A tyrosine on one of the target's helices lies at the heart of this binding site, with a glutamate and several nonpolar side chains nearby. The target is a HigA family addiction module antidote protein from Lactobacillaceae, possibly a single domain of it, and the binder is an 87-residue minibinder.

Target sequence: MRKIPTTKIGEVLTDEFMKPLGISEDSLATKLNIPTDKVKSILQDNLVITPDLSARLGRLFGVSRNYFLKLQEDIIRRKTTDQL

Starting binder sequence: MTAAIAVLYFFMTLVDDLRERGEEPPESFIRLIELIERFLENPGDREALREVKREYARILEEFKDKNPEVRNFAILMSKNGPDRLGQ

Modelled complex:
């Protein structure tokens, strides 16, 4: 996977999951049982997604528990490769 | 472009999950992953996008009644409109 266009986790979460389902930041915070400020940090790509958070997102949205973790890992790998 | 990435990671992680459960992933899932990767390397290639859409539609038709994750994801993607994969 050498040249996937750069994307951000917040863009995928917002555009492909929250908007289609009509889920606001506040609603997501309630559904995940975390503070709204933490949700905002996730959407701004300012929070490292833990395996537990990825599992909660997967259950909520009906995707793999590893979905967001894998996306994050691949983004980090691409940034590291670009810096070498 | 976000939609193609969302579909890619759905099937990549679904394939991984199937293998962890000891199940052989359908070859069509592997083929779709490869088609999306090729499309993302050259997003202006309309033939590549058509191949992605064709294989995705085949998978939905065959697996939506056999795999609830595929069914639910297809519903989610349809809420963004028919041409999301090309954006």
């Amino acid at each position: 996977m050498r040249k996937i266009p750069t994307t951000k986790i917040g863009e995928v979460l917002t555009d492909e999951f929250m908007k289609p389902l009509g889920i606001s930041e506040d609603s997501l915070a309630t559904k995940l049982n975390i503070p709204t400020d933490k949700v905002k940090s996730i959407l701004q790509d300012n929070l490292v997604i833990t395996p537990d958070l990825s599992a909660r997102l997967g259950r909520l949205f009906g995707v793999s528990r590893n979905y967001f973790l894998k996306l994050q890992e691949d983004i980090i790998r691409r940034k590291t490769t670009d810096q070498l | 472009m976000t939609a193609a990435i969302a579909v890619l990671y759905f099937f990549m992680t679904l394939v991984d999950d199937l293998r962890e459960r000891g199940e052989e992933p359908p070859e069509s899932f592997i083929r779709l992953i490869e088609l999306i990767e090729r499309f993302l390397e050259n997003p202006g290639d309309r033939e590549a996008l058509r191949e992605v859409k064709r294989e995705y539609a085949r998978i939905l038709e065959e697996f939506k009644d056999k795999n609830p994750e595929v069914r639910n994801f297809a519903i989610l993607m349809s809420k963004n409109g028919p041409d999301r994969l090309g954006q």

All structures here are computed, and so is every verdict on whether a change strengthens, weakens or maintains binding; nothing was measured.

At the start, the binder's first helix lays T2, A3 and A6 by target E16, and Y9 and T13 against that tyrosine, target Y67. The binder's fourth helix brings F73 to target V63, and L76 to target F17, P20 and L21. Each mutant is made from the best design so far, the incumbent, and compared with it. Mutations always refer to the binder.

What does K79→Y/N80→D do in the fourth helix? Predicted affinity is essentially unchanged. Tyrosine rests on target P20 as lysine did, while aspartate gives up N80's hydrogen bond to target E16 and its contact with P20. That bond appears dispensable here, and the starting design remains the incumbent.

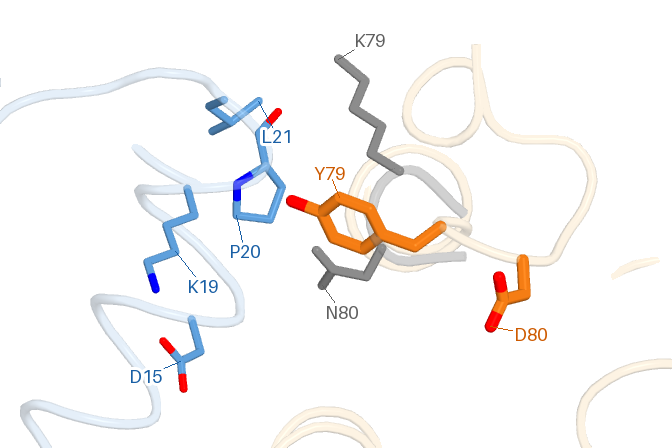
K79→Y/N80→D near target D15, K19, P20 and L21, with old side chains in gray, new ones in orange and target residues in blue. Here and below, any dashes link polar atoms that lie close in one sampled model; the description keeps to bonds found in a majority of the models.

How does K64→A/N72→R/N80→L compare? It ranks about level, so the incumbent stays. Binder position 64 is off the interface with either residue, and R72 only grazes target G62. L80 trades the hydrogen bond for nonpolar contact with target E16 and P20, while binder L76 slips off P20.

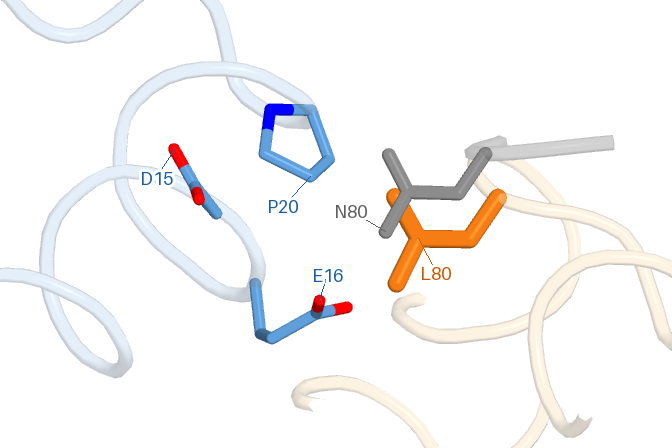
N80→L with target D15, E16 and P20.

What follows from F10→Y/D17→R/K79→I? The mutant is predicted to bind far worse. Y10 still meets target V63, but R17 merely rests against target S64, where aspartate made a hydrogen bond, and I79 leaves target P20. Binder T13 also loses target Y67. A hydroxyl added beside a valine or the charge reversal at 17 could be responsible.

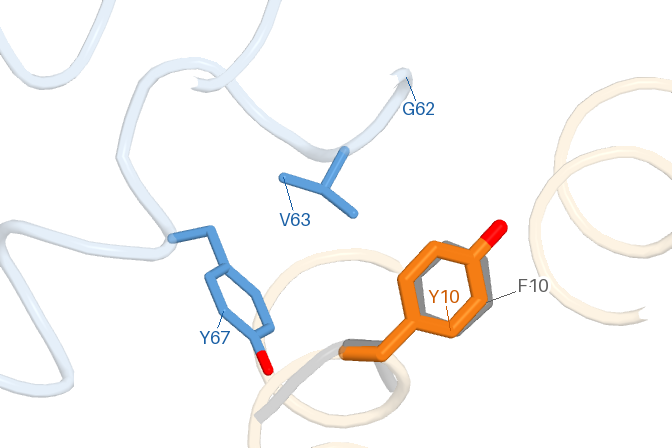
F10→Y with target G62, V63 and Y67.

And L8→M/Y9→H/L76→W? A large reduction in affinity is expected. The smaller H9 retains the hydrogen bond to target D74 but no longer reaches target K70. W76 abandons target F17 and P20 and bonds to the backbone of target F61, while position 8 stays peripheral. Binder F10 and T13 lose target V63 and Y67, respectively, suggesting a disturbed fit that new polar contacts elsewhere cannot offset.

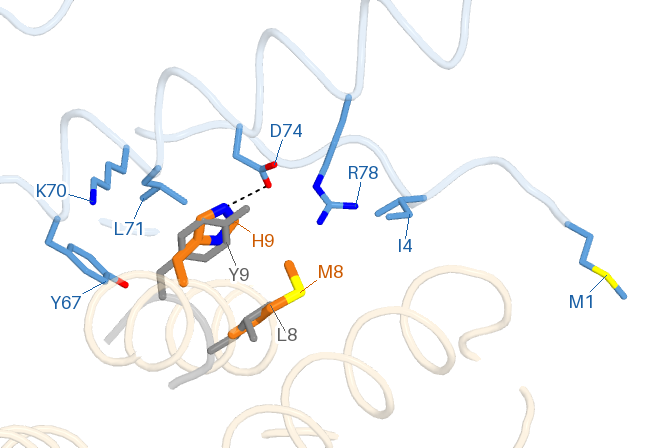
Y9→H/L8→M with target I4, Y67, K70, L71 and D74.

What happens with A6→Q/L40→V/E69→D? It ranks far worse, and the model cannot place the binder reliably. A6 had nestled against target E16, its backbone hydrogen-bonded to target Y67, so glutamine may simply be too large. There are no trustworthy new contacts to check that idea, and L40, which covered target I4 and P5, changes too.

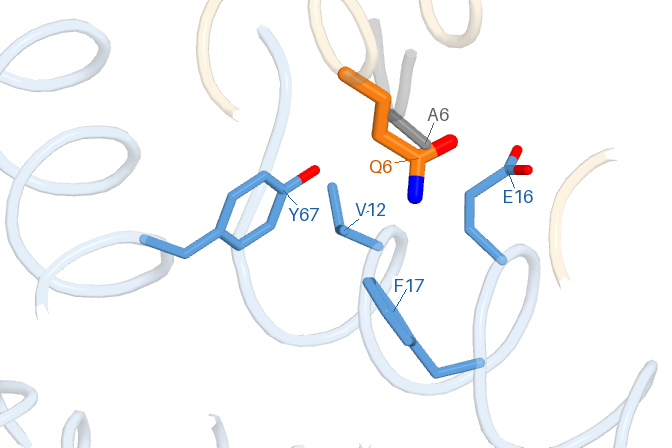
A6→Q with target V12, E16, F17 and Y67.

How does A3→L/M12→F/E37→L fare? It is expected to reduce affinity. L3 preserves the backbone hydrogen bond to target E16 and adds side-chain contact there. F12 loses methionine's faint touch on target K70 and D74, and position 37 stays at the margin. These small differences do not explain the decline.

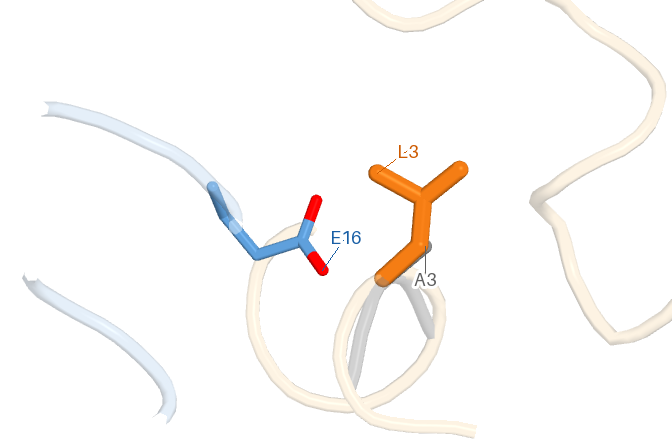
A3→L beside target E16.

What about F10→W/D17→E, which enlarges both side chains? Predicted binding is far worse. W10 touches target Y67 as well as V63, and E17 still hydrogen-bonds to target S64. In the fourth helix, however, L76 loses target P20 and N80 loses its bond to target E16. The extra bulk may shift how the binder sits.

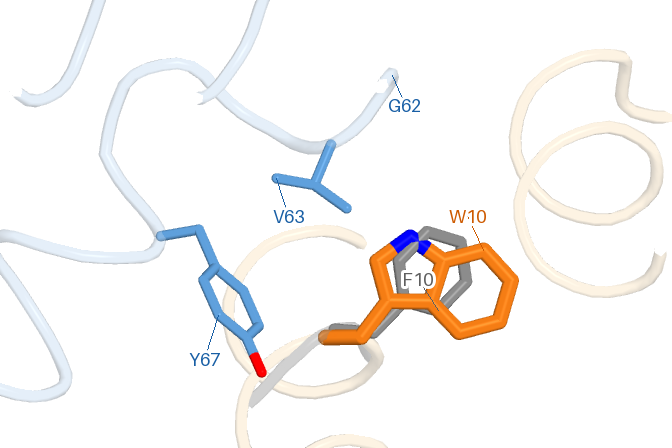
F10→W with target G62, V63 and Y67.

Where does T13→V/L40→H/M77→R land? It ranks worse than the incumbent. V13, lacking threonine's hydroxyl, exchanges target Y67 for N66, and H40 holds target P5 but releases I4. Binder F10 also comes off target V63. R77 gains a salt bridge to target E16, though any benefit seems outweighed by the losses.

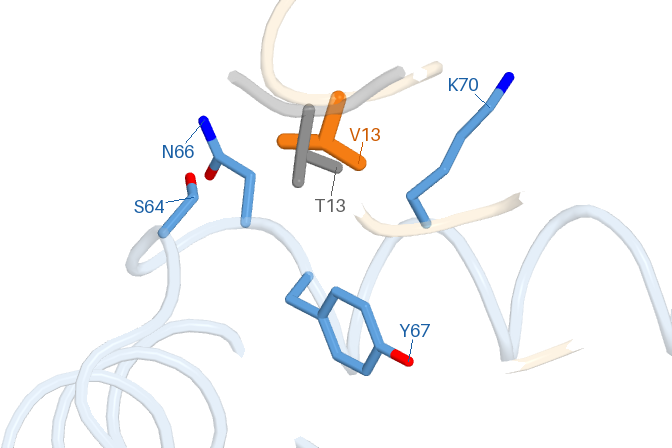
T13→V with target S64, N66, Y67 and K70.

What is the effect of M1→L/E37→K/F39→W? The mutant is predicted to bind worse. L1 lies against target P5 as methionine did, K37 only brushes target I4, and position 39 stays clear of the target. Binder L76 loses target P20, but that also happened in a neutral mutant, so the cause is unclear.

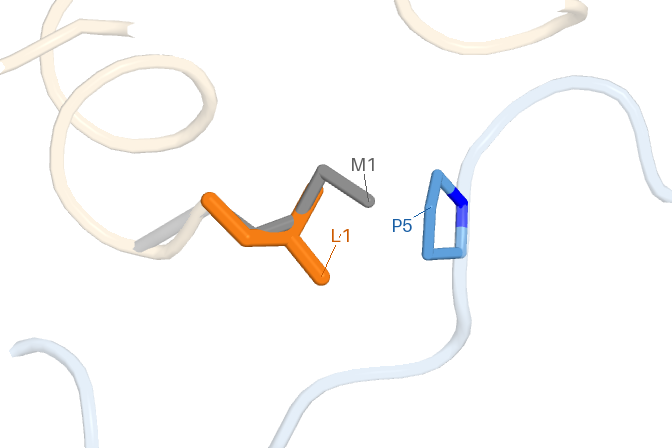
M1→L beside target P5.

What comes of E41→T/L76→M? No real change in affinity is expected, and the incumbent stands. T41 finds a hydrogen bond to the backbone of target K3. M76 keeps target F17 and L21 and swaps P20 for F61, suggesting that this nonpolar patch accepts a flexible chain of roughly leucine's size.

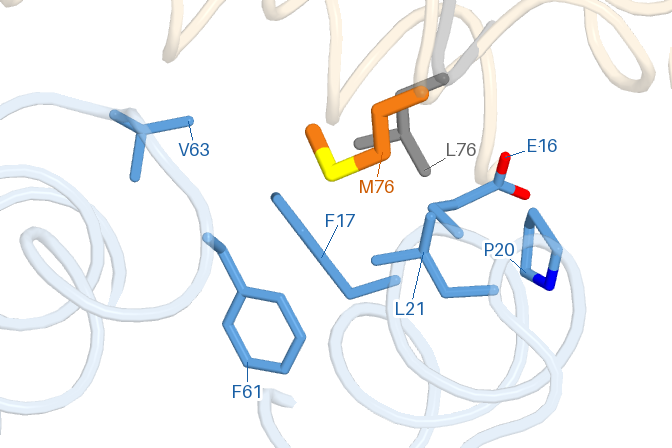
L76→M with target F17, P20, L21 and F61.

How do N72→R/M77→R/N80→L work together? They are expected to enhance affinity, and all three carry forward in a new incumbent. Where methionine hardly reached target E16, R77 forms a salt bridge. L80 covers target P20, R72 skims target R59 and G62, and binder K79 gains target L21.

The mutations at 72 and 80 were neutral alongside K64→A, which points toward pairing arginine with the glutamate as the useful step. Yet R77 also appeared in a poorer mutant and is never tested alone, so the combination may matter.

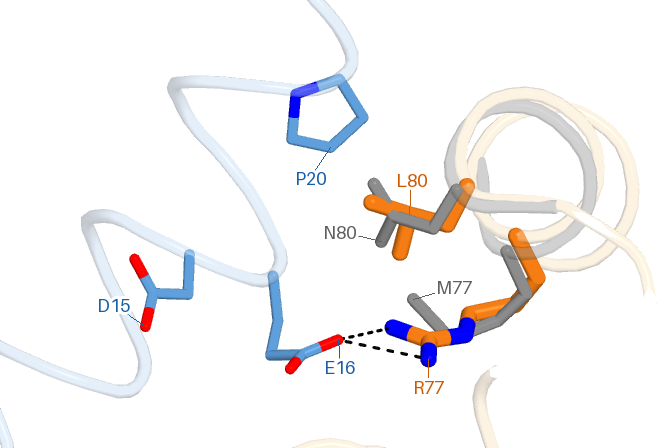
N80→L/M77→R with target D15, E16 and P20.

What does Y9→S/R72→E/L80→R do to this incumbent? It ranks far worse. Serine still touches target Y67 and L71 but loses K70 and the hydrogen bond to D74, and E72 remains marginal. R80 bonds to the backbone of target D15 and forms a salt bridge with target E16, while binder R84 loses its own. Removing the aromatic ring is a plausible cause, consistent with the earlier histidine mutant.

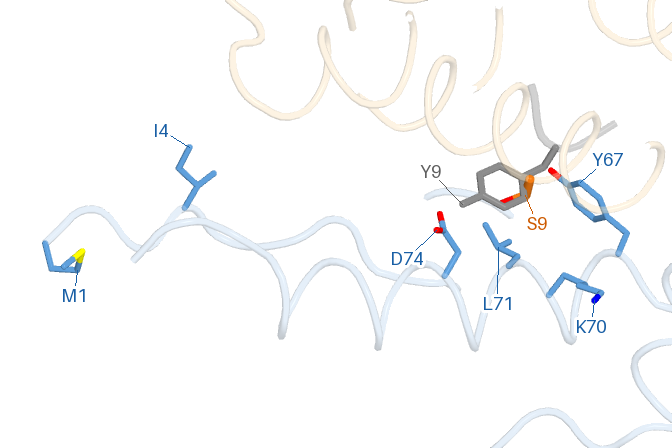
Y9→S with target I4, Y67, K70, L71 and D74.

What is the result of T2→I/L40→R/K79→R? Affinity is expected to fall sharply. I2 adds target E11 to its contacts, but neighbouring A3 loses its backbone bond to target E16. R40 leaves target I4 and P5 for a salt bridge with D74, bringing its positive charge close to target R78, a likely source of repulsion. R79 keeps target P20 but loses L21.

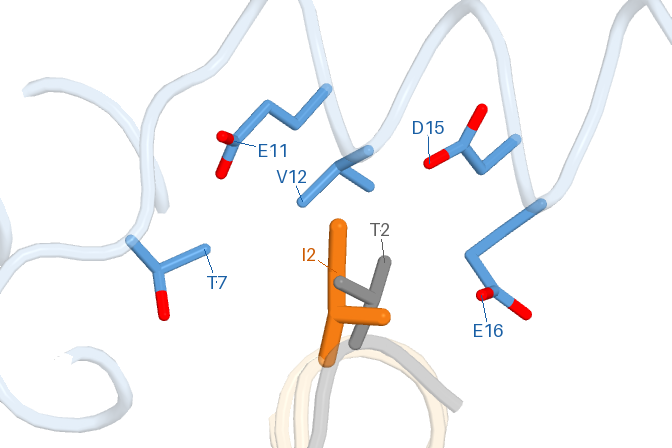
T2→I with target T7, E11, V12, D15 and E16.

How does T2→L/I5→Y/K79→W perform? It is predicted to bind far worse. L2 spreads onto target E11 and D15, Y5 reaches target I4 as well as T7, and W79 keeps target L21 but loses P20. Despite its wider reach, the first helix may fit less well: both mutants that replace T2 with a larger, nonpolar residue do badly, though neither isolates it.

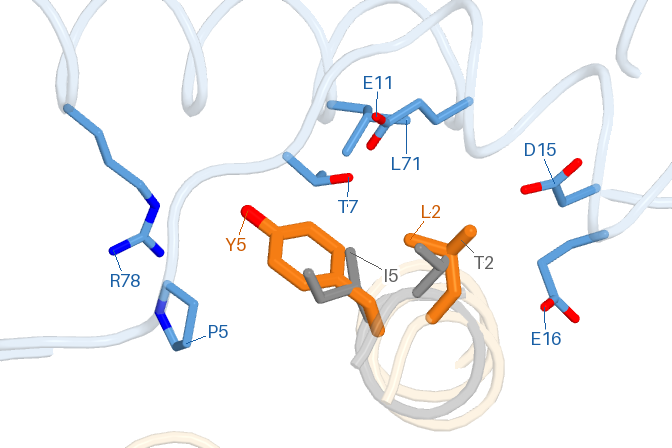
T2→L/I5→Y with target P5, T7, E11, D15 and E16.

What about N67→D/E69→Q/K79→E? This mutant ranks worse. Binder position 67, in a loop, stays away from the target, and Q69 lightly brushes target G62, V63 and S64. E79 loses target P20 and L21, perhaps because glutamate has less hydrocarbon to offer than lysine. Binder R72 gains a bond to the backbone of target L60, without rescuing the design.

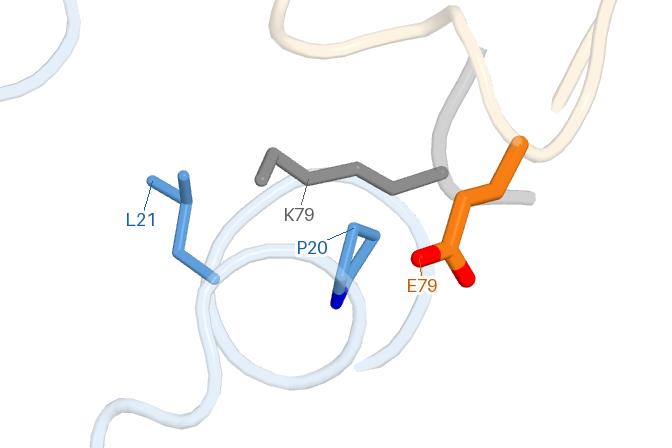
K79→E with target P20 and L21.

What changes with F63→Y/E69→A? Predicted binding improves, and this mutant becomes the incumbent. Binder Y63 makes no lasting target contact, and A69, like the glutamate before it, only skims target G62. The visible gain is at binder R72, which now hydrogen-bonds to the backbone of target R59 and L60. Removing a nearby negative charge may free the arginine to do so, although the two mutations are not separated.

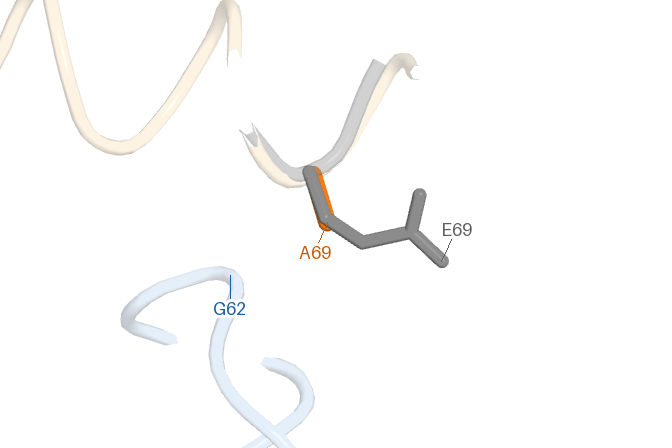
E69→A beside target G62.

Where does L40→I/F73→D rank? Far worse, leaving the incumbent in place. I40 meets target P5 just as leucine did, but D73 loses the phenylalanine's contact with target V63. Binder R72 also loses its backbone bonds, and K79 comes off target L21. A charge replacing an aromatic ring beside a valine is the likelier culprit.

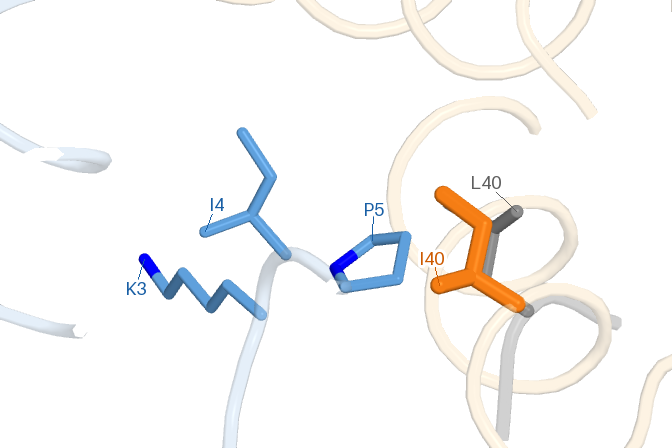
L40→I with target K3, I4 and P5.

The best design overall carries F63→Y/E69→A/N72→R/M77→R/N80→L. It is predicted to bind far better than the starting design, and its modelled interface is a confident one.

Final binder sequence: MTAAIAVLYFFMTLVDDLRERGEEPPESFIRLIELIERFLENPGDREALREVKREYARILEEYKDKNPAVRRFAILRSKLGPDRLGQ

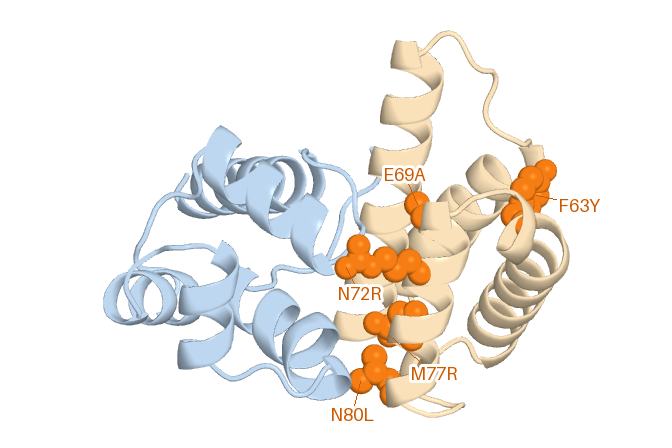
The final complex, with the target pale blue, the binder pale orange and side chains that differ from the start as orange spheres.

What, then, does this target want? Because mutations came in groups, preferences at single positions are inferences. Along the first helix, the predictions favor small residues at binder positions 2, 3 and 6 beside target E16, and tyrosine at 9 to span target Y67, K70 and L71 and bond to D74. They also favor keeping binder T13 against target Y67 and binder D17 bonded to target S64.

On the nonpolar patches, they favor phenylalanine at binder positions 10 and 73 against target V63, leucine or methionine at 76 against target F17 and L21, and leucine at 40 by target P5. Binder K79 and L80 suit target P20, though other residues there are tolerated. For polar contacts, the predictions favor arginine at 77, joining binder R84 at target E16, and arginine at 72 reaching the backbone of target R59 and L60, with alanine nearby at 69.

They argue against added bulk at binder positions 2, 6, 10 and 76, a smaller residue at 9, acidic residues at 73 or 79, and positive charge near target R78. Several poorer mutants gained contacts, so the predictions favor additions that leave the existing fit intact.